# Designing a minibinder against a DUF4911 protein

The target is a DUF4911 domain-containing protein from Desulfovibrionaceae.

Target sequence: MYIQIAPSDIAIFRFLMEAVDNLALFTIADRFKGILLLRYSPHQEREFREFMNGLKQEIDIKFLPNPSNPA

Starting binder: SRYRRIRRRYITRLAFRLLAVYRRLQAEGGLSDEEFFEILAAEADRILDEIIEDIEEELEDDPDEADDMIEEVRDQAIDAVPFFTRLFAEANA

Modelled complex:
Amino acid sequence: MYIQIAPSDIAIFRFLMEAVDNLALFTIADRFKGILLLRYSPHQEREFREFMNGLKQEIDIKFLPNPSNPA
Amino acid sequence: SRYRRIRRRYITRLAFRLLAVYRRLQAEGGLSDEEFFEILAAEADRILDEIIEDIEEELEDDPDEADDMIEEVRDQAIDAVPFFTRLFAEANA
């Protein structure tokens, strides 16, 4: 799953993910655009999606279907 | 496990409430770093009191697990307040 957030929100996202025992692993795909790749276990997908749905109430998150060749 | 799932729920609640406080105070502006810290710490204490009561009620049949979870939630608040205070200071530098 790819998401886009403001680059200034990456530290908040990292802190929150660590606080919940890394419910997902994330890789910074593009630091300047704030694009993150999230990987989560199928066994935890519901919990992860619930976490992300709650988080989008507090930070602006754009869910990307697939990062393809951006212009 | 059931313990980890419940802990995750309460840790998430704490973290999201503190993030909401951070966002509100940042949007209002006009606070010194010290004033921000004092407000955030006071809010964290209120949020902790509510969460601790809920943990004790939910885990009333297993007080050792409740005590363990309360300690973990308190530890998370101890980490979160300085983190958001530093983030506030950096945003206003």

All structures and outcomes here are computed predictions, and none has been measured in an experiment.

## 1. R23K

In the starting binder, our first baseline, R23 on helix 1 forms a salt bridge with target D9 and a hydrogen bond to the backbone of target E58. What does R23K do?

It is predicted to strengthen binding and becomes the baseline. Lysine keeps the salt bridge but loses the hydrogen bond. Its smaller charged tip may fit better, though the contacts alone do not explain the gain.

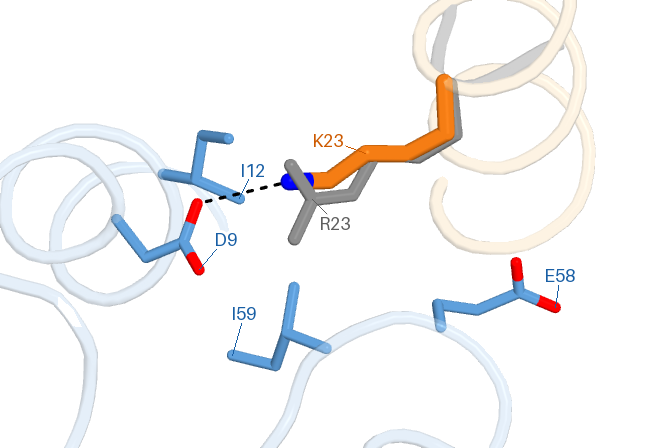
R23K, with the old side chain gray, the new one orange, and target D9, I12, E58 and I59 blue. Throughout, dashed lines are the polar contacts of just the one model drawn; the text follows the consensus of the predictions, so the two can differ.

## 2. I11Q and F16L

On helix 1, binder I11 rests on target A19, and binder F16 on target F51, G54 and L55. How do I11Q and F16L fare together?

The pair is predicted to weaken binding and is dropped. Q11 only grazes target A19, V20 and D21, and the leucine misses target F51. Lost nonpolar packing may outweigh a new salt bridge from binder R4 to target D21, but either mutation could be responsible.

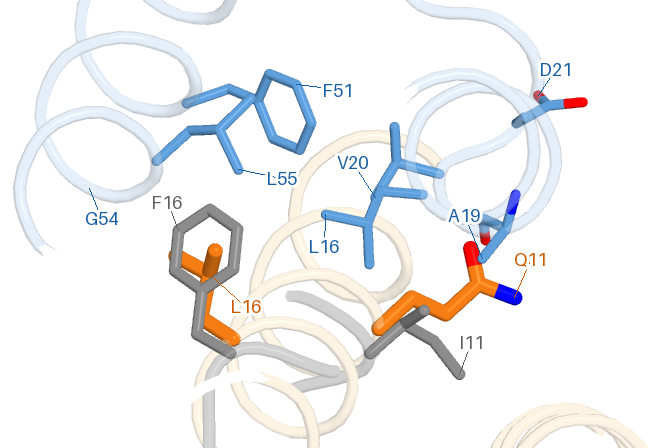
I11Q and F16L with target A19, V20, D21, F51, G54 and L55.

## 3. Q76R

Binder Q76, on helix 3, lies against target A19. What happens with Q76R?

Predicted binding weakens, so glutamine stays. Arginine hardly meets A19, whose methyl group probably offers little to a long, charged side chain.

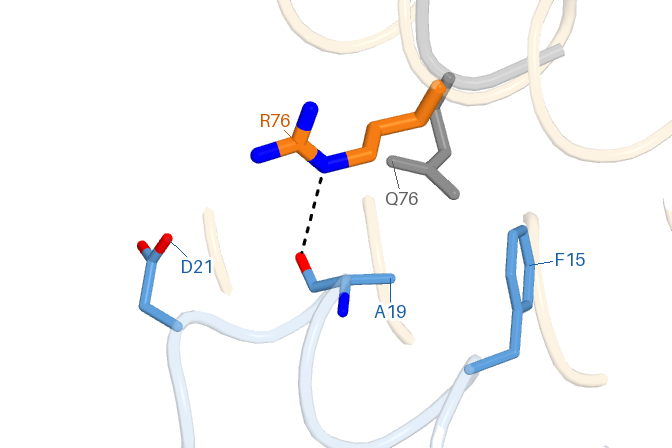
Q76R with target F15, A19 and D21.

## 4. Y22F and L59A

Binder Y22 on helix 1 skims target I12, while binder L59 on helix 2 has no lasting target contact. What should we expect from Y22F with L59A?

Predicted binding is about the same, and the baseline stands. F22 settles against I12 and A59 still makes no regular contact, suggesting that both positions are peripheral.

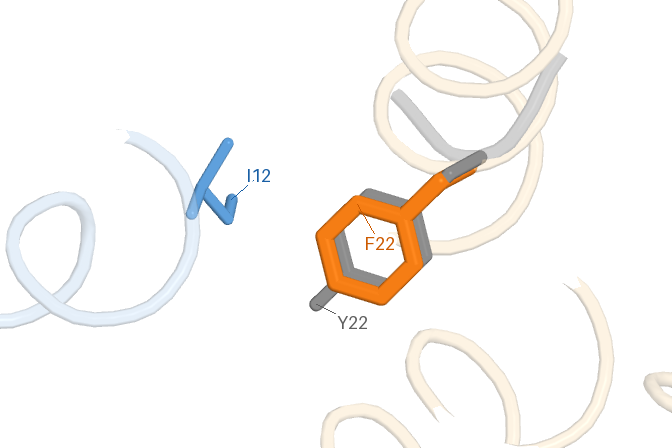
Y22F beside target I12.

## 5. R4P

Binder R4, near the start of helix 1, makes no consistent contact with the target. What comes of R4P?

This mutation is predicted to strengthen binding and is carried forward. Proline does not engage the target either, but binder R5 gains a salt bridge with target E47. Proline is often tolerated in a helix's first turn, and here it may help position its neighbours.

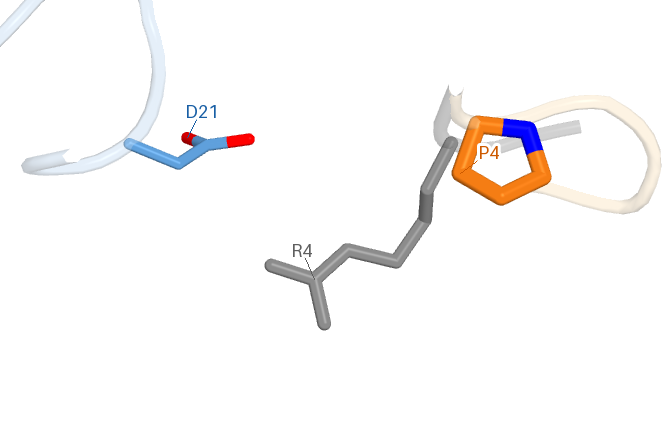
R4P with target D21.

## 6. Y22F

Binder Y22 still only brushes target I12. What does Y22F do by itself?

Modelled binding is essentially unchanged, and tyrosine remains. Phenylalanine also just brushes I12, so the hydroxyl seems unimportant. Elsewhere, binder R5 loses its salt bridge to target E47, while binder R8 leans on E47 and hydrogen bonds to the backbone of target V20.

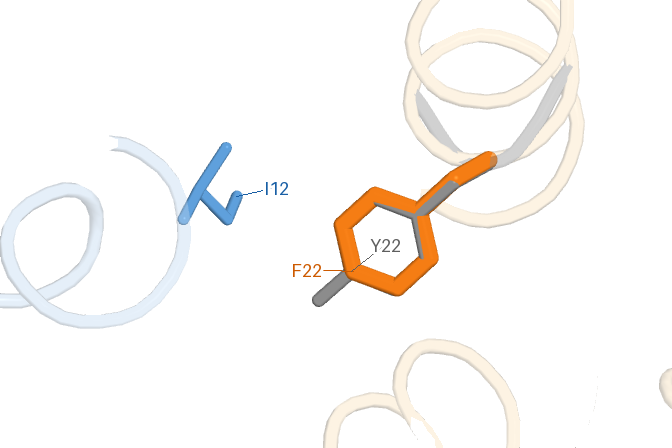
Y22F with target I12.

## 7. F16Y

Binder F16 covers target F51, G54 and L55. What if F16Y adds a hydroxyl to that ring?

Binding is predicted to weaken greatly, and the design is set aside. Tyrosine adds contacts with target L16 and E58 and hydrogen bonds to the backbone of F51 and L55. However, binder T12 leaves target F51, and binder R8 loses a salt bridge with target E47. Accommodating the hydroxyl may displace helix 1 at a cost the new bonds cannot repay.

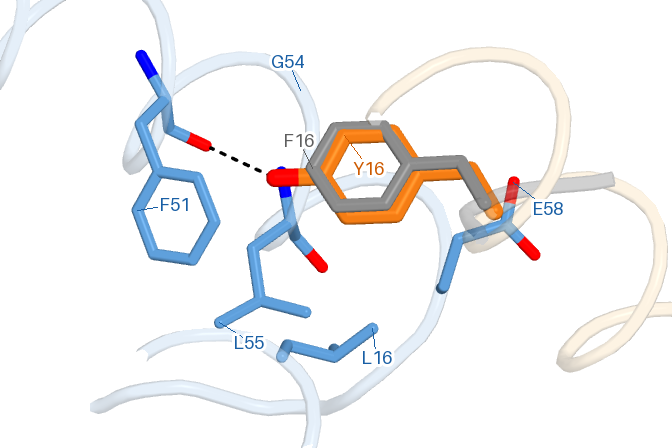
F16Y among target L16, F51, G54, L55 and E58.

## 8. R5L

Binder R5, on helix 1, lies along target E47 and pairs with its charge. How does R5L compare?

Predicted binding holds about level, so the baseline is retained. Leucine keeps the packing without the salt bridge, and binder R8 loses its bridge to E47 too. These charge pairs may contribute little, as is common where water competes for them.

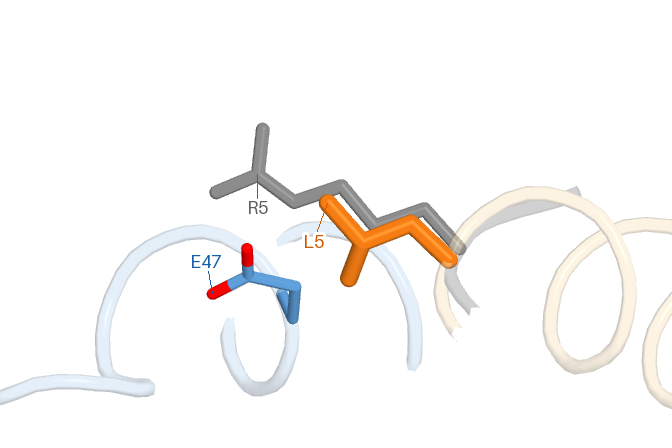
R5L beside target E47.

## 9. A80L and F83M

On helix 3, binder A80 meets target F15, and binder F83 spans target A11, I12 and F15. What follows from A80L with F83M?

A large weakening of binding is predicted, and neither is kept. L80 has no stable target contact, and M83 retains only F15. Binder I11 and Q76 leave target A19, and binder T12 leaves target F51. Crowding at position 80, loss of the ring at 83, or both may unseat the binder.

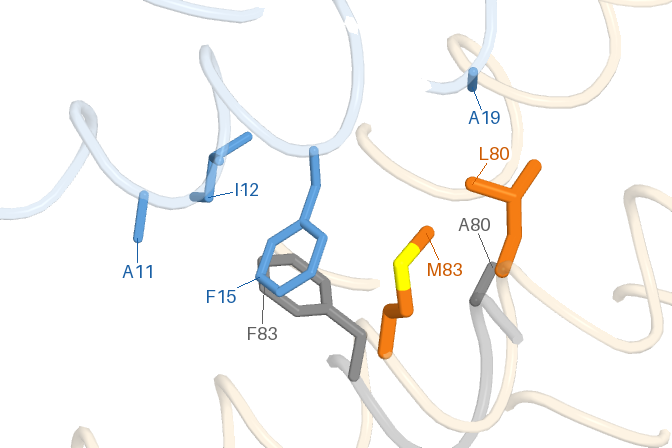
A80L and F83M with target A11, I12, F15 and A19.

## 10. A20L

Binder A20, on helix 1, is just within reach of target E58. What does the larger side chain of A20L bring?

It is predicted to weaken binding, so alanine stays. Leucine now presses against E58, while at target E47 binder R8 gains packing and binder R5 loses its salt bridge. Covering a carboxylate with a nonpolar group may cost it favourable contact with water.

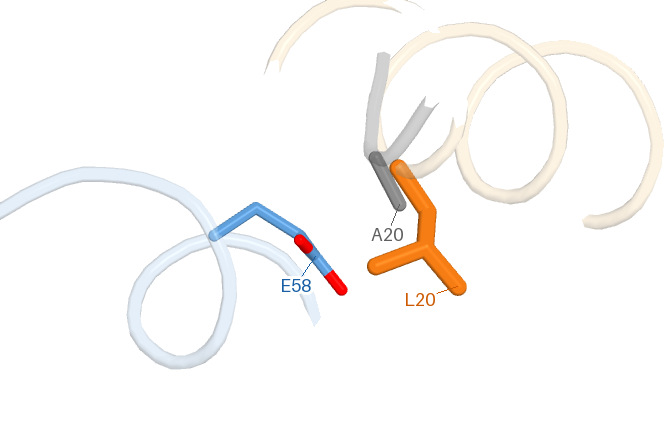
A20L beside target E58.

## 11. K23R

Binder K23 pairs with target D9. With P4 now in the binder, how does the reversal K23R fare?

Predicted binding weakens, and lysine is retained. Arginine also bridges to D9, so the contacts give no clear reason, but the preference agrees with design 1.

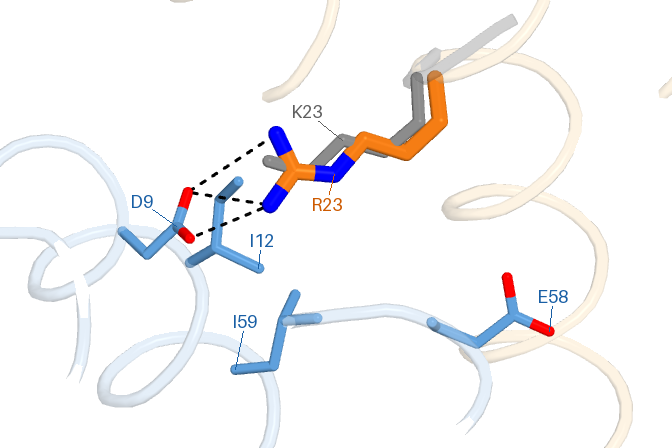
K23R with target D9, I12, E58 and I59.

## 12. F83P

Binder F83 sits over target A11, I12 and F15. What is the effect of F83P?

It is predicted to weaken binding sharply and is discarded. Proline reaches only F15. Binder F84 gains contact with that same residue, while binder Q76 loses target A19. The missing ring probably matters, and proline may also distort helix 3 because it cannot donate a backbone hydrogen bond.

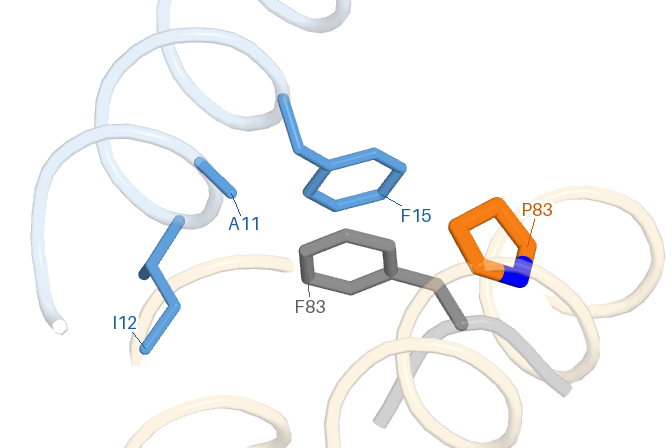
F83P with target A11, I12 and F15.

## 13. L19K and Q76R

Binder L19, on helix 1, contacts target I12 and E58, and binder Q76 contacts target A19. What happens when L19K and Q76R make both positive?

Predicted binding is far weaker, leaving the baseline in place. K19 keeps I12 and forms a salt bridge with target D9, and R76 stays on A19, but binder T12 and F16 both lose target F51. A charge beside nonpolar I12 may be costly, although Q76R was unfavourable alone and may share the blame.

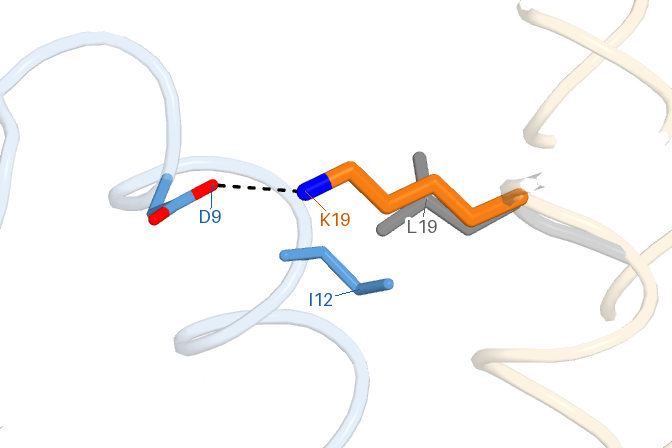
L19K with target D9 and I12, the old binder laid onto the new pose.

## 14. T12S and L19H

Binder T12, on helix 1, touches target F51, while binder L19 touches target I12 and E58. Where do T12S and L19H lead?

Together they are predicted to weaken binding substantially, and both are dropped. S12 meets target L16 instead of F51, H19 keeps only I12, and binder F16 shifts from target F51 and G54 toward target L16 and E58. The more polar pair may seat helix 1 poorly, but their effects cannot be separated.

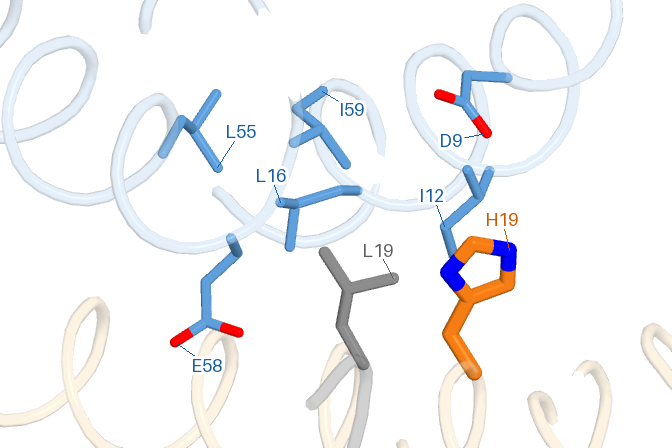
L19H with target D9, I12, L16, L55, E58 and I59.

## 15. A15L and F16L

Binder A15, on helix 1, lightly touches target L16, and binder F16 lies on target F51, G54 and L55. What do A15L and F16L do together?

They are predicted to strengthen binding and join the baseline. Binder L15 nestles against target F15 and L16, while binder L16 keeps G54 and L55 but gives up F51. At target E47, binder R8 gains packing and binder R5 loses its salt bridge.

Leucine 15 plausibly fills nonpolar space that alanine left open. F16L also appeared in the unfavourable design 2, so its partner may matter, but neither mutation has been tested alone.

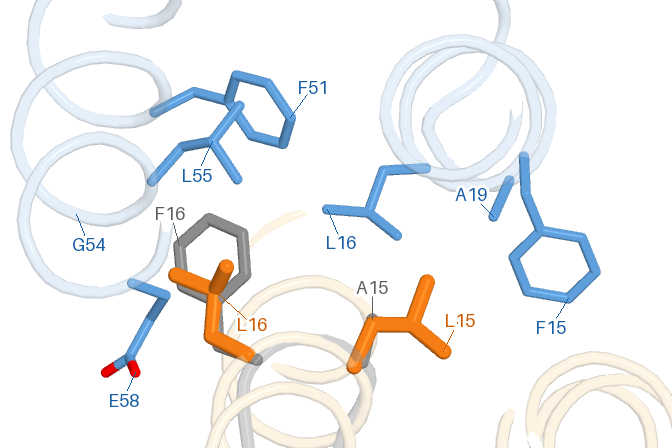
A15L and F16L with target F15, L16, F51, G54 and L55.

## 16. L19W

Binder L19 still rests against target I12 and E58. How does the interface respond to L19W?

Binding is predicted to weaken markedly, so leucine stays. Tryptophan keeps those contacts and adds target I59, but binder K23 abandons target D9 for E58, and binder Q76 loses target A19. The bulky ring probably pushes its neighbours out of place.

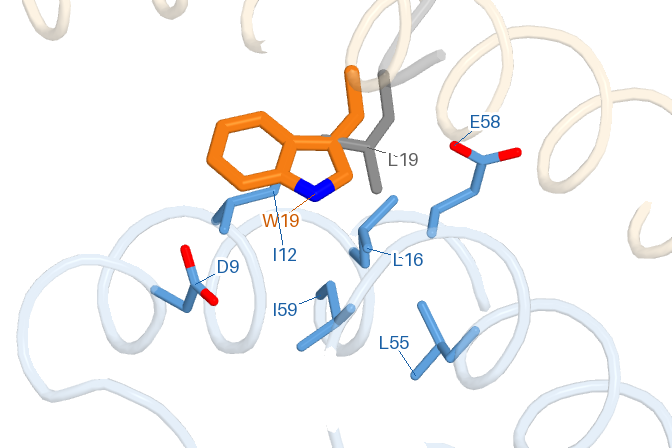
L19W with target D9, I12, E58 and I59.

## 17. F83I

The ring of binder F83 contacts target A11, I12 and F15. What about F83I, which keeps the position nonpolar?

Much weaker binding is predicted, and phenylalanine remains. Isoleucine holds only F15, and binder Q76 loses target A19, though binder Y22 gains contact with target I12. A short, branched side chain apparently cannot span this patch.

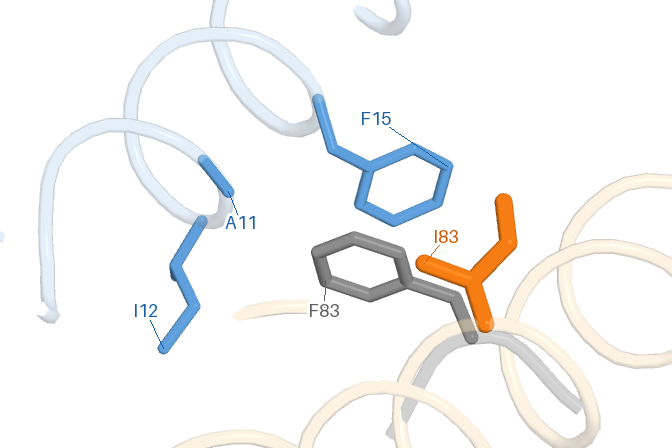
F83I with target A11, I12 and F15.

## 18. R8Y and F83T

Binder R8, on helix 1, lies against target V20 and E47, forming a salt bridge with the latter. Binder F83 covers target A11, I12 and F15. How do R8Y and F83T fare?

They are predicted to weaken binding severely and are not adopted. Y8 contacts target L23 and E47, with a hydrogen bond to E47's backbone replacing the salt bridge. T83 keeps only F15, and binder I11 and Q76 lose target A19. The shrunken footprint at 83 echoes earlier replacements, though R8Y may also contribute.

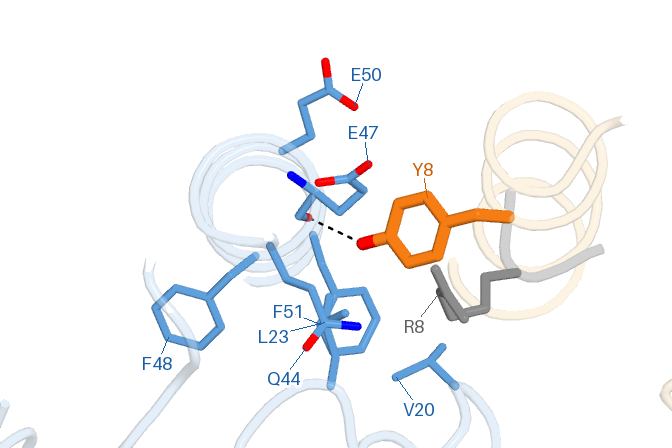
R8Y with target V20, L23, E47 and F51.

## 19. R7N and R8H

On helix 1, binder R7 grazes target A19 and D21, while binder R8 touches target V20 and pairs with target E47. What results from R7N with R8H?

Predicted binding falls steeply, and the baseline stands. N7 has no persistent target contact. H8 keeps V20 and hydrogen bonds to the backbone of D21 but loses E47, and binder L15 loses target F15. Removing long, positive side chains near acidic residues may be the cause, though neither mutation is isolated.

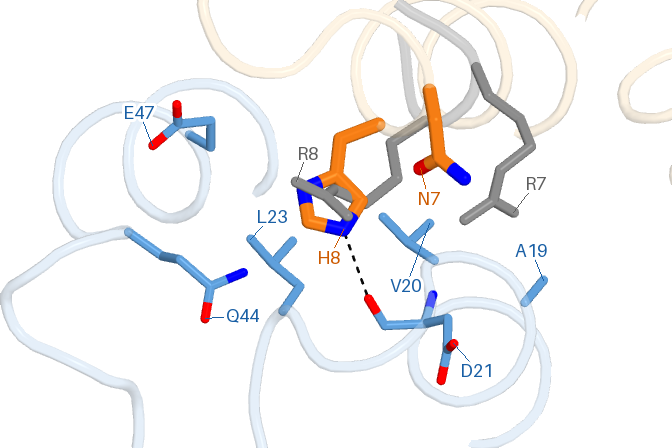
R7N and R8H with target A19, V20, D21 and E47.

## What this target wants

The best binder is design 15, which carries R4P, A15L, F16L and R23K and is predicted to bind far more strongly than the start.

Final binder: SRYPRIRRRYITRLLLRLLAVYKRLQAEGGLSDEEFFEILAAEADRILDEIIEDIEEELEDDPDEADDMIEEVRDQAIDAVPFFTRLFAEANA

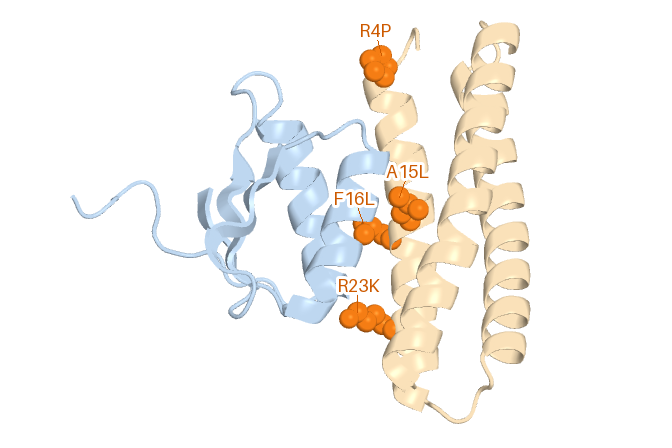
The final complex, with the target pale blue, the binder pale orange and the side chains that differ from the start as orange spheres.

The predictions favour a closely fitted, mostly nonpolar face on binder helices 1 and 3. On helix 1, that means leucine at 15 against target F15 and L16, at 16 against target G54 and L55, and at 19 against target I12 and E58. On helix 3, it means phenylalanine at 83 across target A11, I12 and F15, flanked by binder A80 and L87. Binder I11 and Q76 on target A19, and binder T12 on target F51, complete this face.

At the edges, the predictions favour binder K23 facing target D9, proline at binder position 4 and, less certainly, binder R8 near target V20 and E47. They disfavour replacing binder F83, or placing tyrosine at 16, tryptophan at 19, leucine at 20 or arginine at 76. Polar residues at 19 also look risky, though they appear only in paired mutations. A new contact is best judged alongside the contacts it displaces elsewhere.